User: The target is a bacterial helix-turn-helix transcriptional regulator, and the binder is a 68-residue minibinder.

Target sequence: MGPTPSATGRRLYPKQQGCPIARTLDVLGDRWTVLIIRDMLIFGRTRFSEFLASLEGLSPNLLSQRLKQLEEEGIVERRLYSEHPPRMEYRLTPTGEALRPTLEALANWGITFRPR

Starting binder: GKKGLTEEEAFEELMRAAKKFRKWLKLYRREKRKGELTSELAAIYESAAEELDDAYLDYLDAVARARQ

The two are predicted to dock like this:
Amino acid sequence: MGPTPSATGRRLYPKQQGCPIARTLDVLGDRWTVLIIRDMLIFGRTRFSEFLASLEGLSPNLLSQRLKQLEEEGIVERRLYSEHPPRMEYRLTPTGEALRPTLEALANWGITFRPR
Amino acid sequence: GKKGLTEEEAFEELMRAAKKFRKWLKLYRREKRKGELTSELAAIYESAAEELDDAYLDYLDAVARARQ
Repeated sequence: MGPTPSATGRRLYPKQQGCPIARTLDVLGDRWTVLIIRDMLIFGRTRFSEFLASLEGLSPNLLSQRLKQLEEEGIVERRLYSEHPPRMEYRLTPTGEALRPTLEALANWGITFRPR
Repeated sequence: GKKGLTEEEAFEELMRAAKKFRKWLKLYRREKRKGELTSELAAIYESAAEELDDAYLDYLDAVARARQ
């Protein structure tokens, strides 16, 4: 059974639910969530410390909240790797991986219209 | 990591570890940018990162126990 669809998840835009872009923004619609997903998709980051190092200004509390939210929505999952000592990593689920073309489009737009 | 902590205790440890990590991250980046990063500082930074990741796992475990 795959992750639960957005109908059971966070709704930032309750009066816009007929718009699929708004439904997407219910997941992605804050300044940090897209960058956390970028870190997983593009930079292969998996650990809390890696996200915190990458995203200067992001509080540990907010990062924890966002990762829990992404997990609850079926976008990311936890994986334990080692038993001695235990090591935990976040990985994108297939639903999360499906955001790759979306992030690539955002990156392409930024490359074209927001150069360094 | 520490097992059996309350959610509140584990959260406080997480915040402490994160503060320590960001302090060492700032210094690590400064010295790396200058080309003066020592193996001692790199090891301290890596240890702080590992401590933070351990504290986060402990916090997640505490939250799971509180929700049982």

Where do they meet?

Reply: Two binder helices lie against a largely helical site around target Phe48, Ser49 and Pro60. All structures and effects here are computed predictions, not measurements. Each design is compared with the best so far, called the reference, which is initially the starting binder.

User: Take aspartate 53 to tryptophan and tyrosine 56 to leucine. Binder Asp53 touches target Arg47 and hydrogen-bonds to Ser49; binder Tyr56 contacts target Phe48, Ser64 and Met88 and hydrogen-bonds to Tyr90. Should binding rise or fall?

Reply: It is predicted to fall sharply, with no reliable placement of the binder. Losing those hydrogen bonds or crowding position 53 could be responsible.

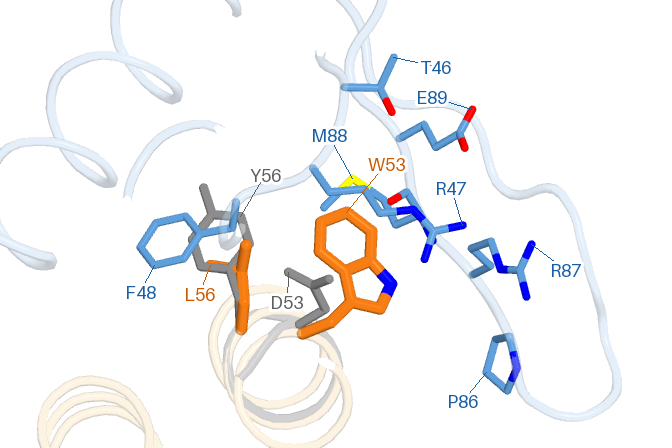
Asp53 to tryptophan and Tyr56 to leucine, overlaid near target Arg47 and Phe48, with old side chains gray, new ones orange and target residues blue. Only one of the repeated predictions is pictured each time, with dashes for its possible hydrogen bonds; some don't hold up in repeat predictions, and the text doesn't count them.

User: I can only afford improvements. Does leucine 52 to arginine with aspartate 54 to serine qualify? Binder Leu52 rests against target Phe48 and Ser49, while Asp54 grazes target Pro86.

Reply: It doesn't; predicted binding drops steeply, and the pose is uncertain. Arginine probably suits the greasy surface of target Phe48 poorly, though serine may contribute.

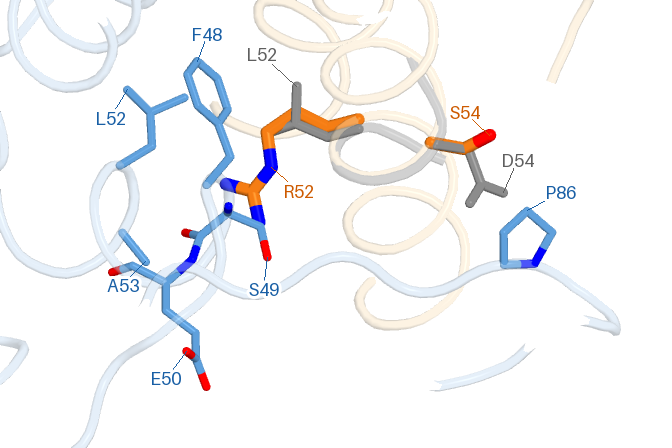
Leu52 to arginine and Asp54 to serine, overlaid near target Phe48 and Pro86.

User: Binder Leu25 touches target Ala53, and binder Asp53 holds target Ser49. Claim: leucine 25 to lysine with aspartate 53 to tryptophan binds about as well as the reference.

Reply: False; modelled binding is far worse. No dependable complex emerges, perhaps because a nonpolar contact becomes charged while the aspartate's hydrogen bonds disappear.

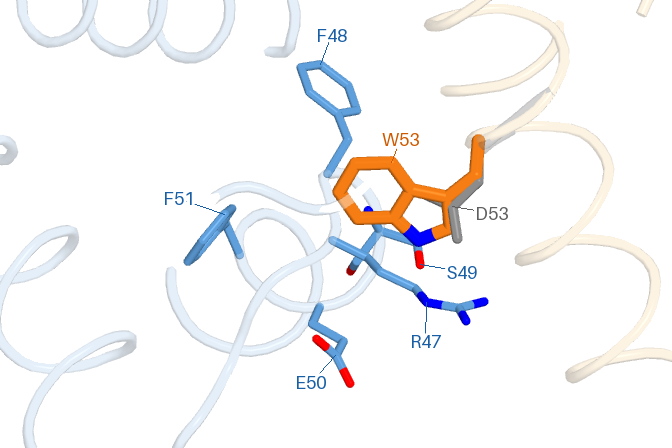
Asp53 to tryptophan, overlaid near target Arg47 and Ser49.

User: True or false: aspartate 53 to glutamate with leucine 60 to glycine outperforms the reference. The aspartate bonds to target Ser49, and the leucine leans on target Arg78.

Reply: False; it is predicted to underperform badly, without a settled pose. Glutamate keeps the charge but may reach too far, and glycine may loosen the helix.

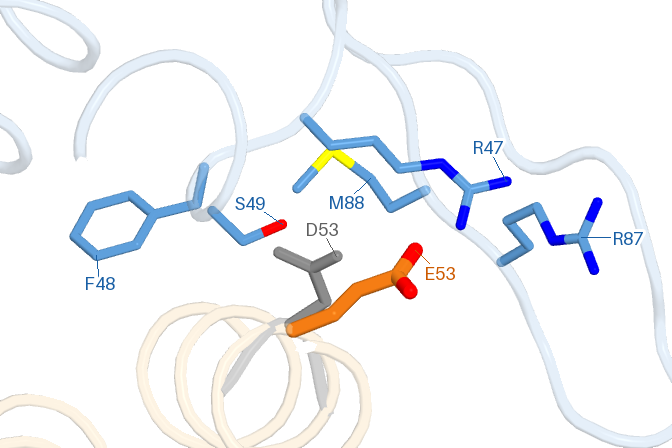
Asp53 to glutamate, overlaid near target Arg47 and Ser49.

User: What follows from leucine 52 to glutamine and tyrosine 59 to glutamine? The leucine meets target Phe48 and Ser49; the tyrosine only brushes target Ser64 and Lys68.

Reply: Computed binding becomes much weaker. The new contacts are uncertain, but a polar amide plausibly covers target Phe48 less well than leucine.

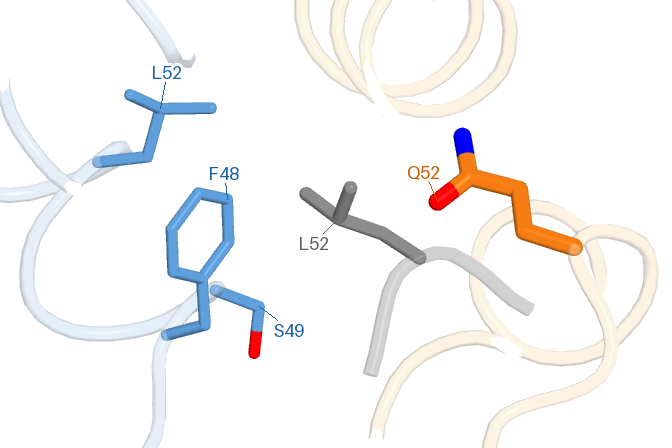
Binder Leu52 to glutamine, overlaid near target Phe48 and Ser49.

User: Does arginine 16 to alanine with tyrosine 56 to histidine help or hurt? The arginine has no lasting target contact; the tyrosine touches target Phe48, Ser64, Met88 and Tyr90.

Reply: Neither; predicted binding is about the same, so the reference stays. Binder Ala16 also lacks a partner, and His56 retains only the contact with target Phe48. The tyrosine's other contacts appear dispensable.

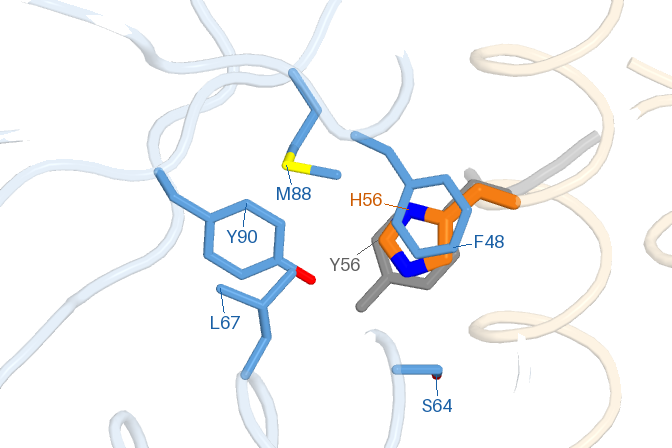
Tyr56 to histidine, near target Phe48, Ser64 and Tyr90.

User: Would aspartate 53 to tryptophan with tyrosine 56 to isoleucine raise or lower binding? The originals hydrogen-bond to target Ser49 and Tyr90, respectively.

Reply: The prediction is much lower binding, with no trustworthy pose. Losing the aspartate is again a suspect, and branched isoleucine may substitute poorly for a flat ring.

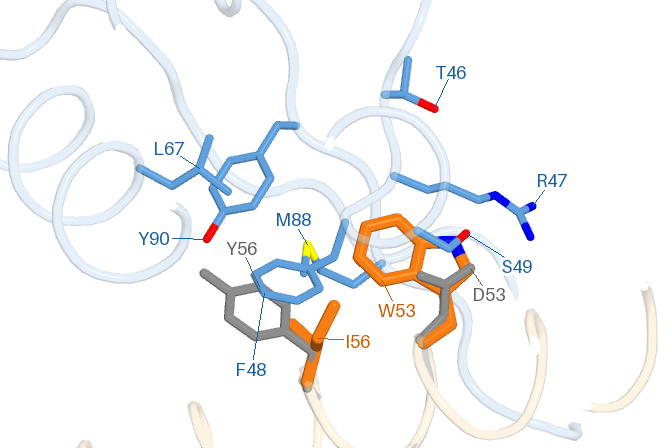
Asp53 to tryptophan and Tyr56 to isoleucine, overlaid near target Ser49 and Tyr90.

User: Does alanine 18 to valine with glutamate 50 to glutamine earn a place in my budget? The alanine touches target Pro60; the glutamate has no regular partner.

Reply: It does; predicted binding goes up, and this design becomes the reference. Binder Val18 contacts target Leu52 as well as Pro60, and binder Gln50 meets target Arg87, although binder Arg22 stops packing against target Leu52. Valine may fill spare nonpolar space, but either mutation could supply the gain.

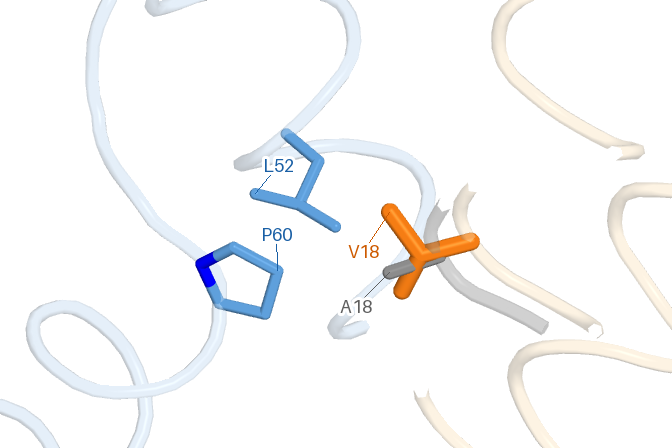
Ala18 to valine, near target Leu52 and Pro60.

User: Binder Asp53 now forms a salt bridge with target Arg47 besides holding Ser49, and binder Leu57 touches target Pro86. Claim: aspartate 53 to arginine with leucine 57 to serine ties with the reference.

Reply: False; expected binding is far worse, and the placement is unreliable. The reversed charge may repel target Arg47, while serine offers less packing surface.

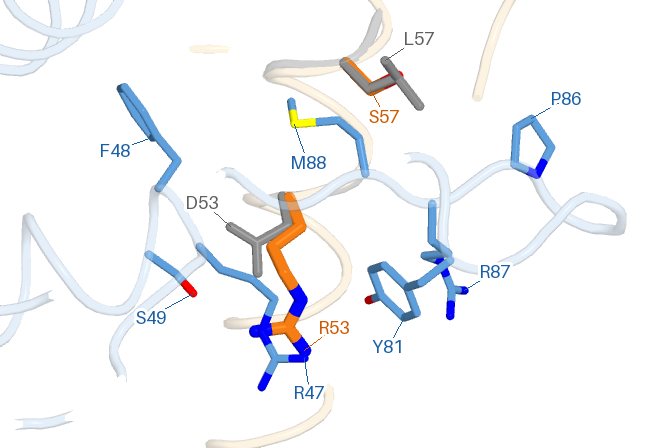
Asp53 to arginine and Leu57 to serine, overlaid near target Arg47 and Pro86.

User: Binder Arg29 bonds to target Ala53's backbone and pairs with Glu56; binder Leu52 covers target Phe48 and Ser49. True or false: arginine 29 to tryptophan with leucine 52 to tryptophan beats the reference.

Reply: False; it is predicted to fall far short, with no clear pose. Tryptophan cannot keep the salt bridge and may be too bulky at position 52.

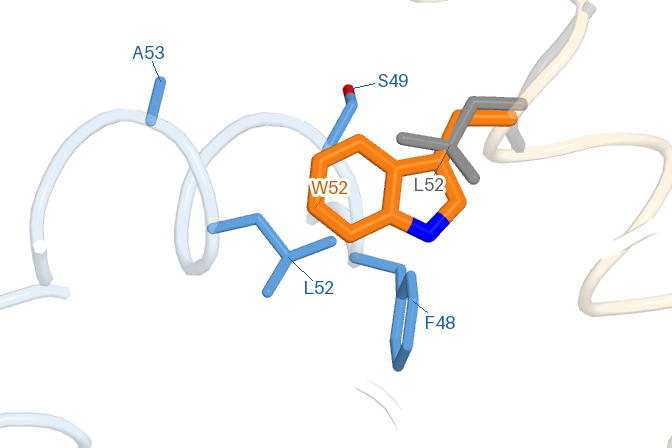
Binder Leu52 to tryptophan, overlaid near target Phe48 and Ser49.

User: What happens with phenylalanine 21 to methionine and aspartate 53 to tyrosine? The phenylalanine lies over target Ser49 and Ala53; the aspartate engages target Arg47 and Ser49.

Reply: Modelled binding weakens greatly, leaving the contacts unresolved. Tyrosine probably cannot imitate a compact carboxylate, and methionine gives up a broad ring.

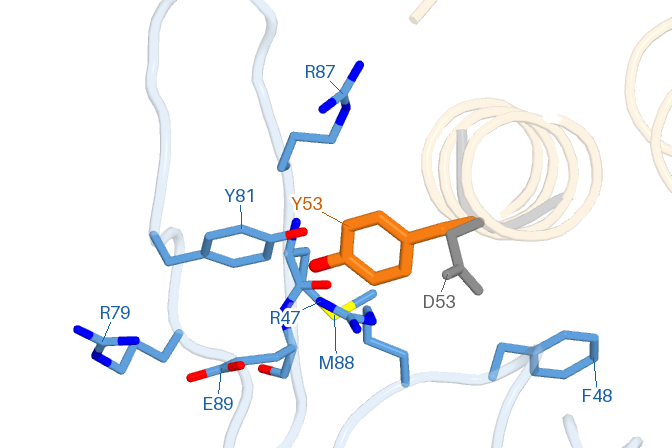
Asp53 to tyrosine, overlaid near target Arg47 and Phe48.

User: Does tyrosine 56 to histidine with leucine 57 to glutamine help or hurt? The tyrosine sits among target Phe48, Ser64, Met88 and Tyr90, and the leucine against target Pro86.

Reply: It helps predicted binding greatly, and both mutations join the reference. Binder His56 touches target Phe48 and Tyr90 and hydrogen-bonds to Ser64. Binder Gln57 bonds to the backbone of target Pro86 and Met88 and rests against the latter, while binder Gln50 gains a hydrogen bond to target Tyr81. The earlier histidine design's tie suggests that glutamine's backbone bonds matter, though that design differs elsewhere too.

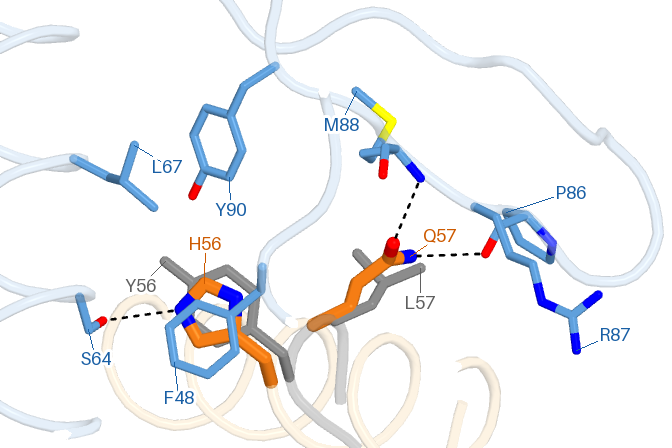
Tyr56 to histidine and Leu57 to glutamine, near target Ser64, Pro86 and Met88.

User: Would glutamine 50 to tryptophan with leucine 60 to tryptophan raise or lower binding? The glutamine engages target Tyr81 and Arg87, and the leucine target Arg78.

Reply: Predicted binding falls a long way. Binder Trp50 still touches target Arg87 but loses the Tyr81 bond; binder Trp60 leaves target Arg78 to bond with Ser64 and touch Lys68. Binder Arg29 also loses its salt bridge. The losses apparently outweigh the new contacts.

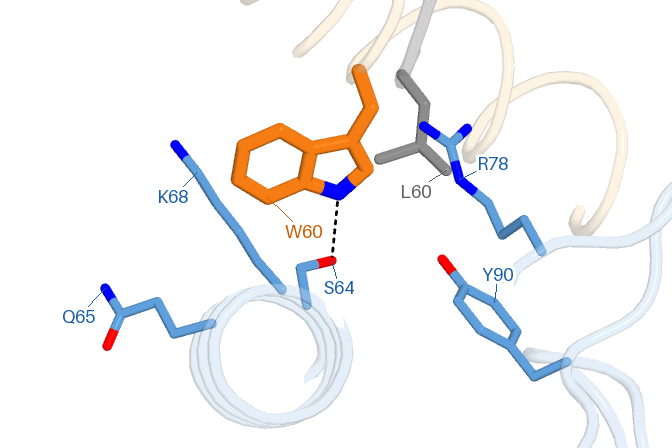
Leu60 to tryptophan, near target Ser64, Lys68 and Arg78.

User: Is aspartate 53 to tyrosine with leucine 60 to tryptophan worth funding? The aspartate hydrogen-bonds to target Ser49, and the leucine contacts target Arg78.

Reply: No; computed binding drops heavily, with no credible pose. Both substitutions appear in earlier losing designs, so either bulky ring may be responsible.

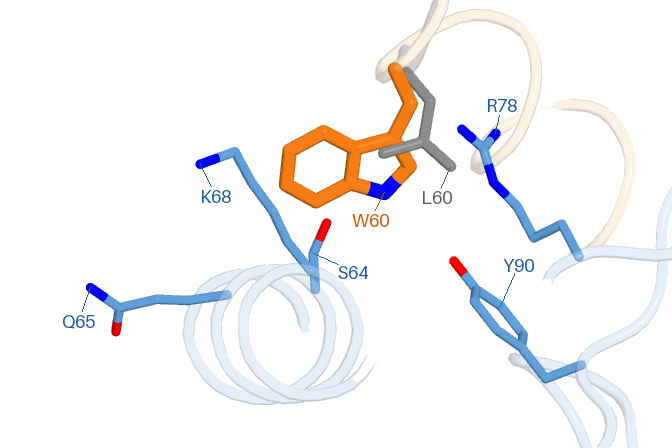
Leu60 to tryptophan, overlaid near target Ser64, Lys68 and Arg78.

User: Claim: arginine 29 to glutamine with arginine 67 to serine matches the reference. Binder Arg29 holds target Ala53 and Glu56, while binder Arg67 sits near the similarly charged target Lys68.

Reply: False; predicted binding is worse. Binder Gln29 merely skims target Ala53, and Ser67 has no stable partner. Losing Arg29's bonds probably costs more than any relief from repulsion, even though binder Asp53 regains a salt bridge to target Arg47 that the current reference lacks.

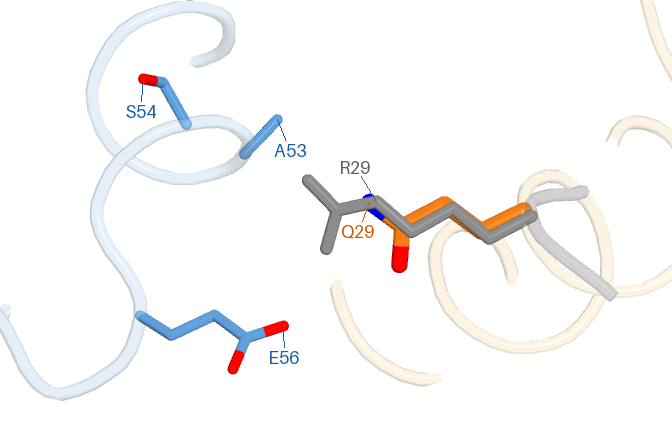
Arg29 to glutamine, near target Ala53 and Glu56.

User: True or false: phenylalanine 11 to tyrosine with leucine 14 to phenylalanine outperforms the reference. The originals scarcely reach target Asn61 and Phe48, respectively.

Reply: True; it is predicted to bind better and becomes the reference. Binder Tyr11 touches and hydrogen-bonds to target Asn61, and Phe14 spans target Phe48 and Pro60. The added hydroxyl and larger ring plausibly close gaps, though their effects are not separated. Elsewhere, binder Asp53 pairs with target Arg47, binder His56 shifts its packing from target Tyr90 to Ser64, and binder Gln57 bonds to target Arg78 as Leu60 leaves it.

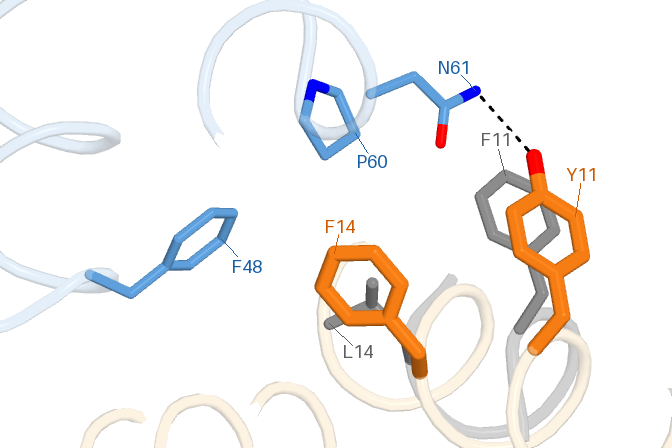
Phe11 to tyrosine and Leu14 to phenylalanine, near target Phe48, Pro60 and Asn61.

User: Which design is best overall?

Reply: That last one, predicted to bind far better than the start. It carries Tyr11, Phe14, Val18, Gln50, His56 and Gln57.

Final binder: GKKGLTEEEAYEEFMRAVKKFRKWLKLYRREKRKGELTSELAAIYESAAQELDDAHQDYLDAVARARQ

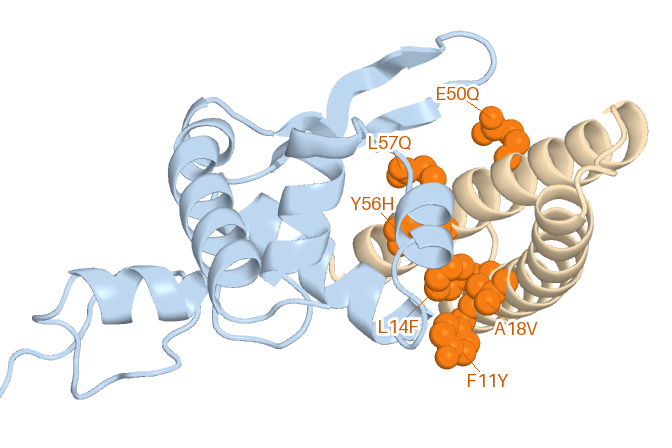
The whole final complex, with the target pale blue, the binder pale orange and mutated side chains as orange spheres.

User: What does this target want from a binder?

Reply: The predictions favor nonpolar cover over target Phe48, Leu52, Ala53 and Pro60, supplied by binder Phe14, Met15, Val18, Phe21, Leu25 and Leu52. Around that, they favor well-placed polar groups: a short acid at binder position 53 for target Ser49 and Arg47, arginine at 29 for target Glu56, tyrosine at 11 for target Asn61, histidine at 56 for target Ser64, and glutamines at 50 and 57 for the target's strands.

They disfavor replacing binder Asp53 or Leu52: every such design fares far worse, although each carries a second mutation. Giving up binder Arg29, or putting tryptophans at positions 50 and 60 together, also looks costly.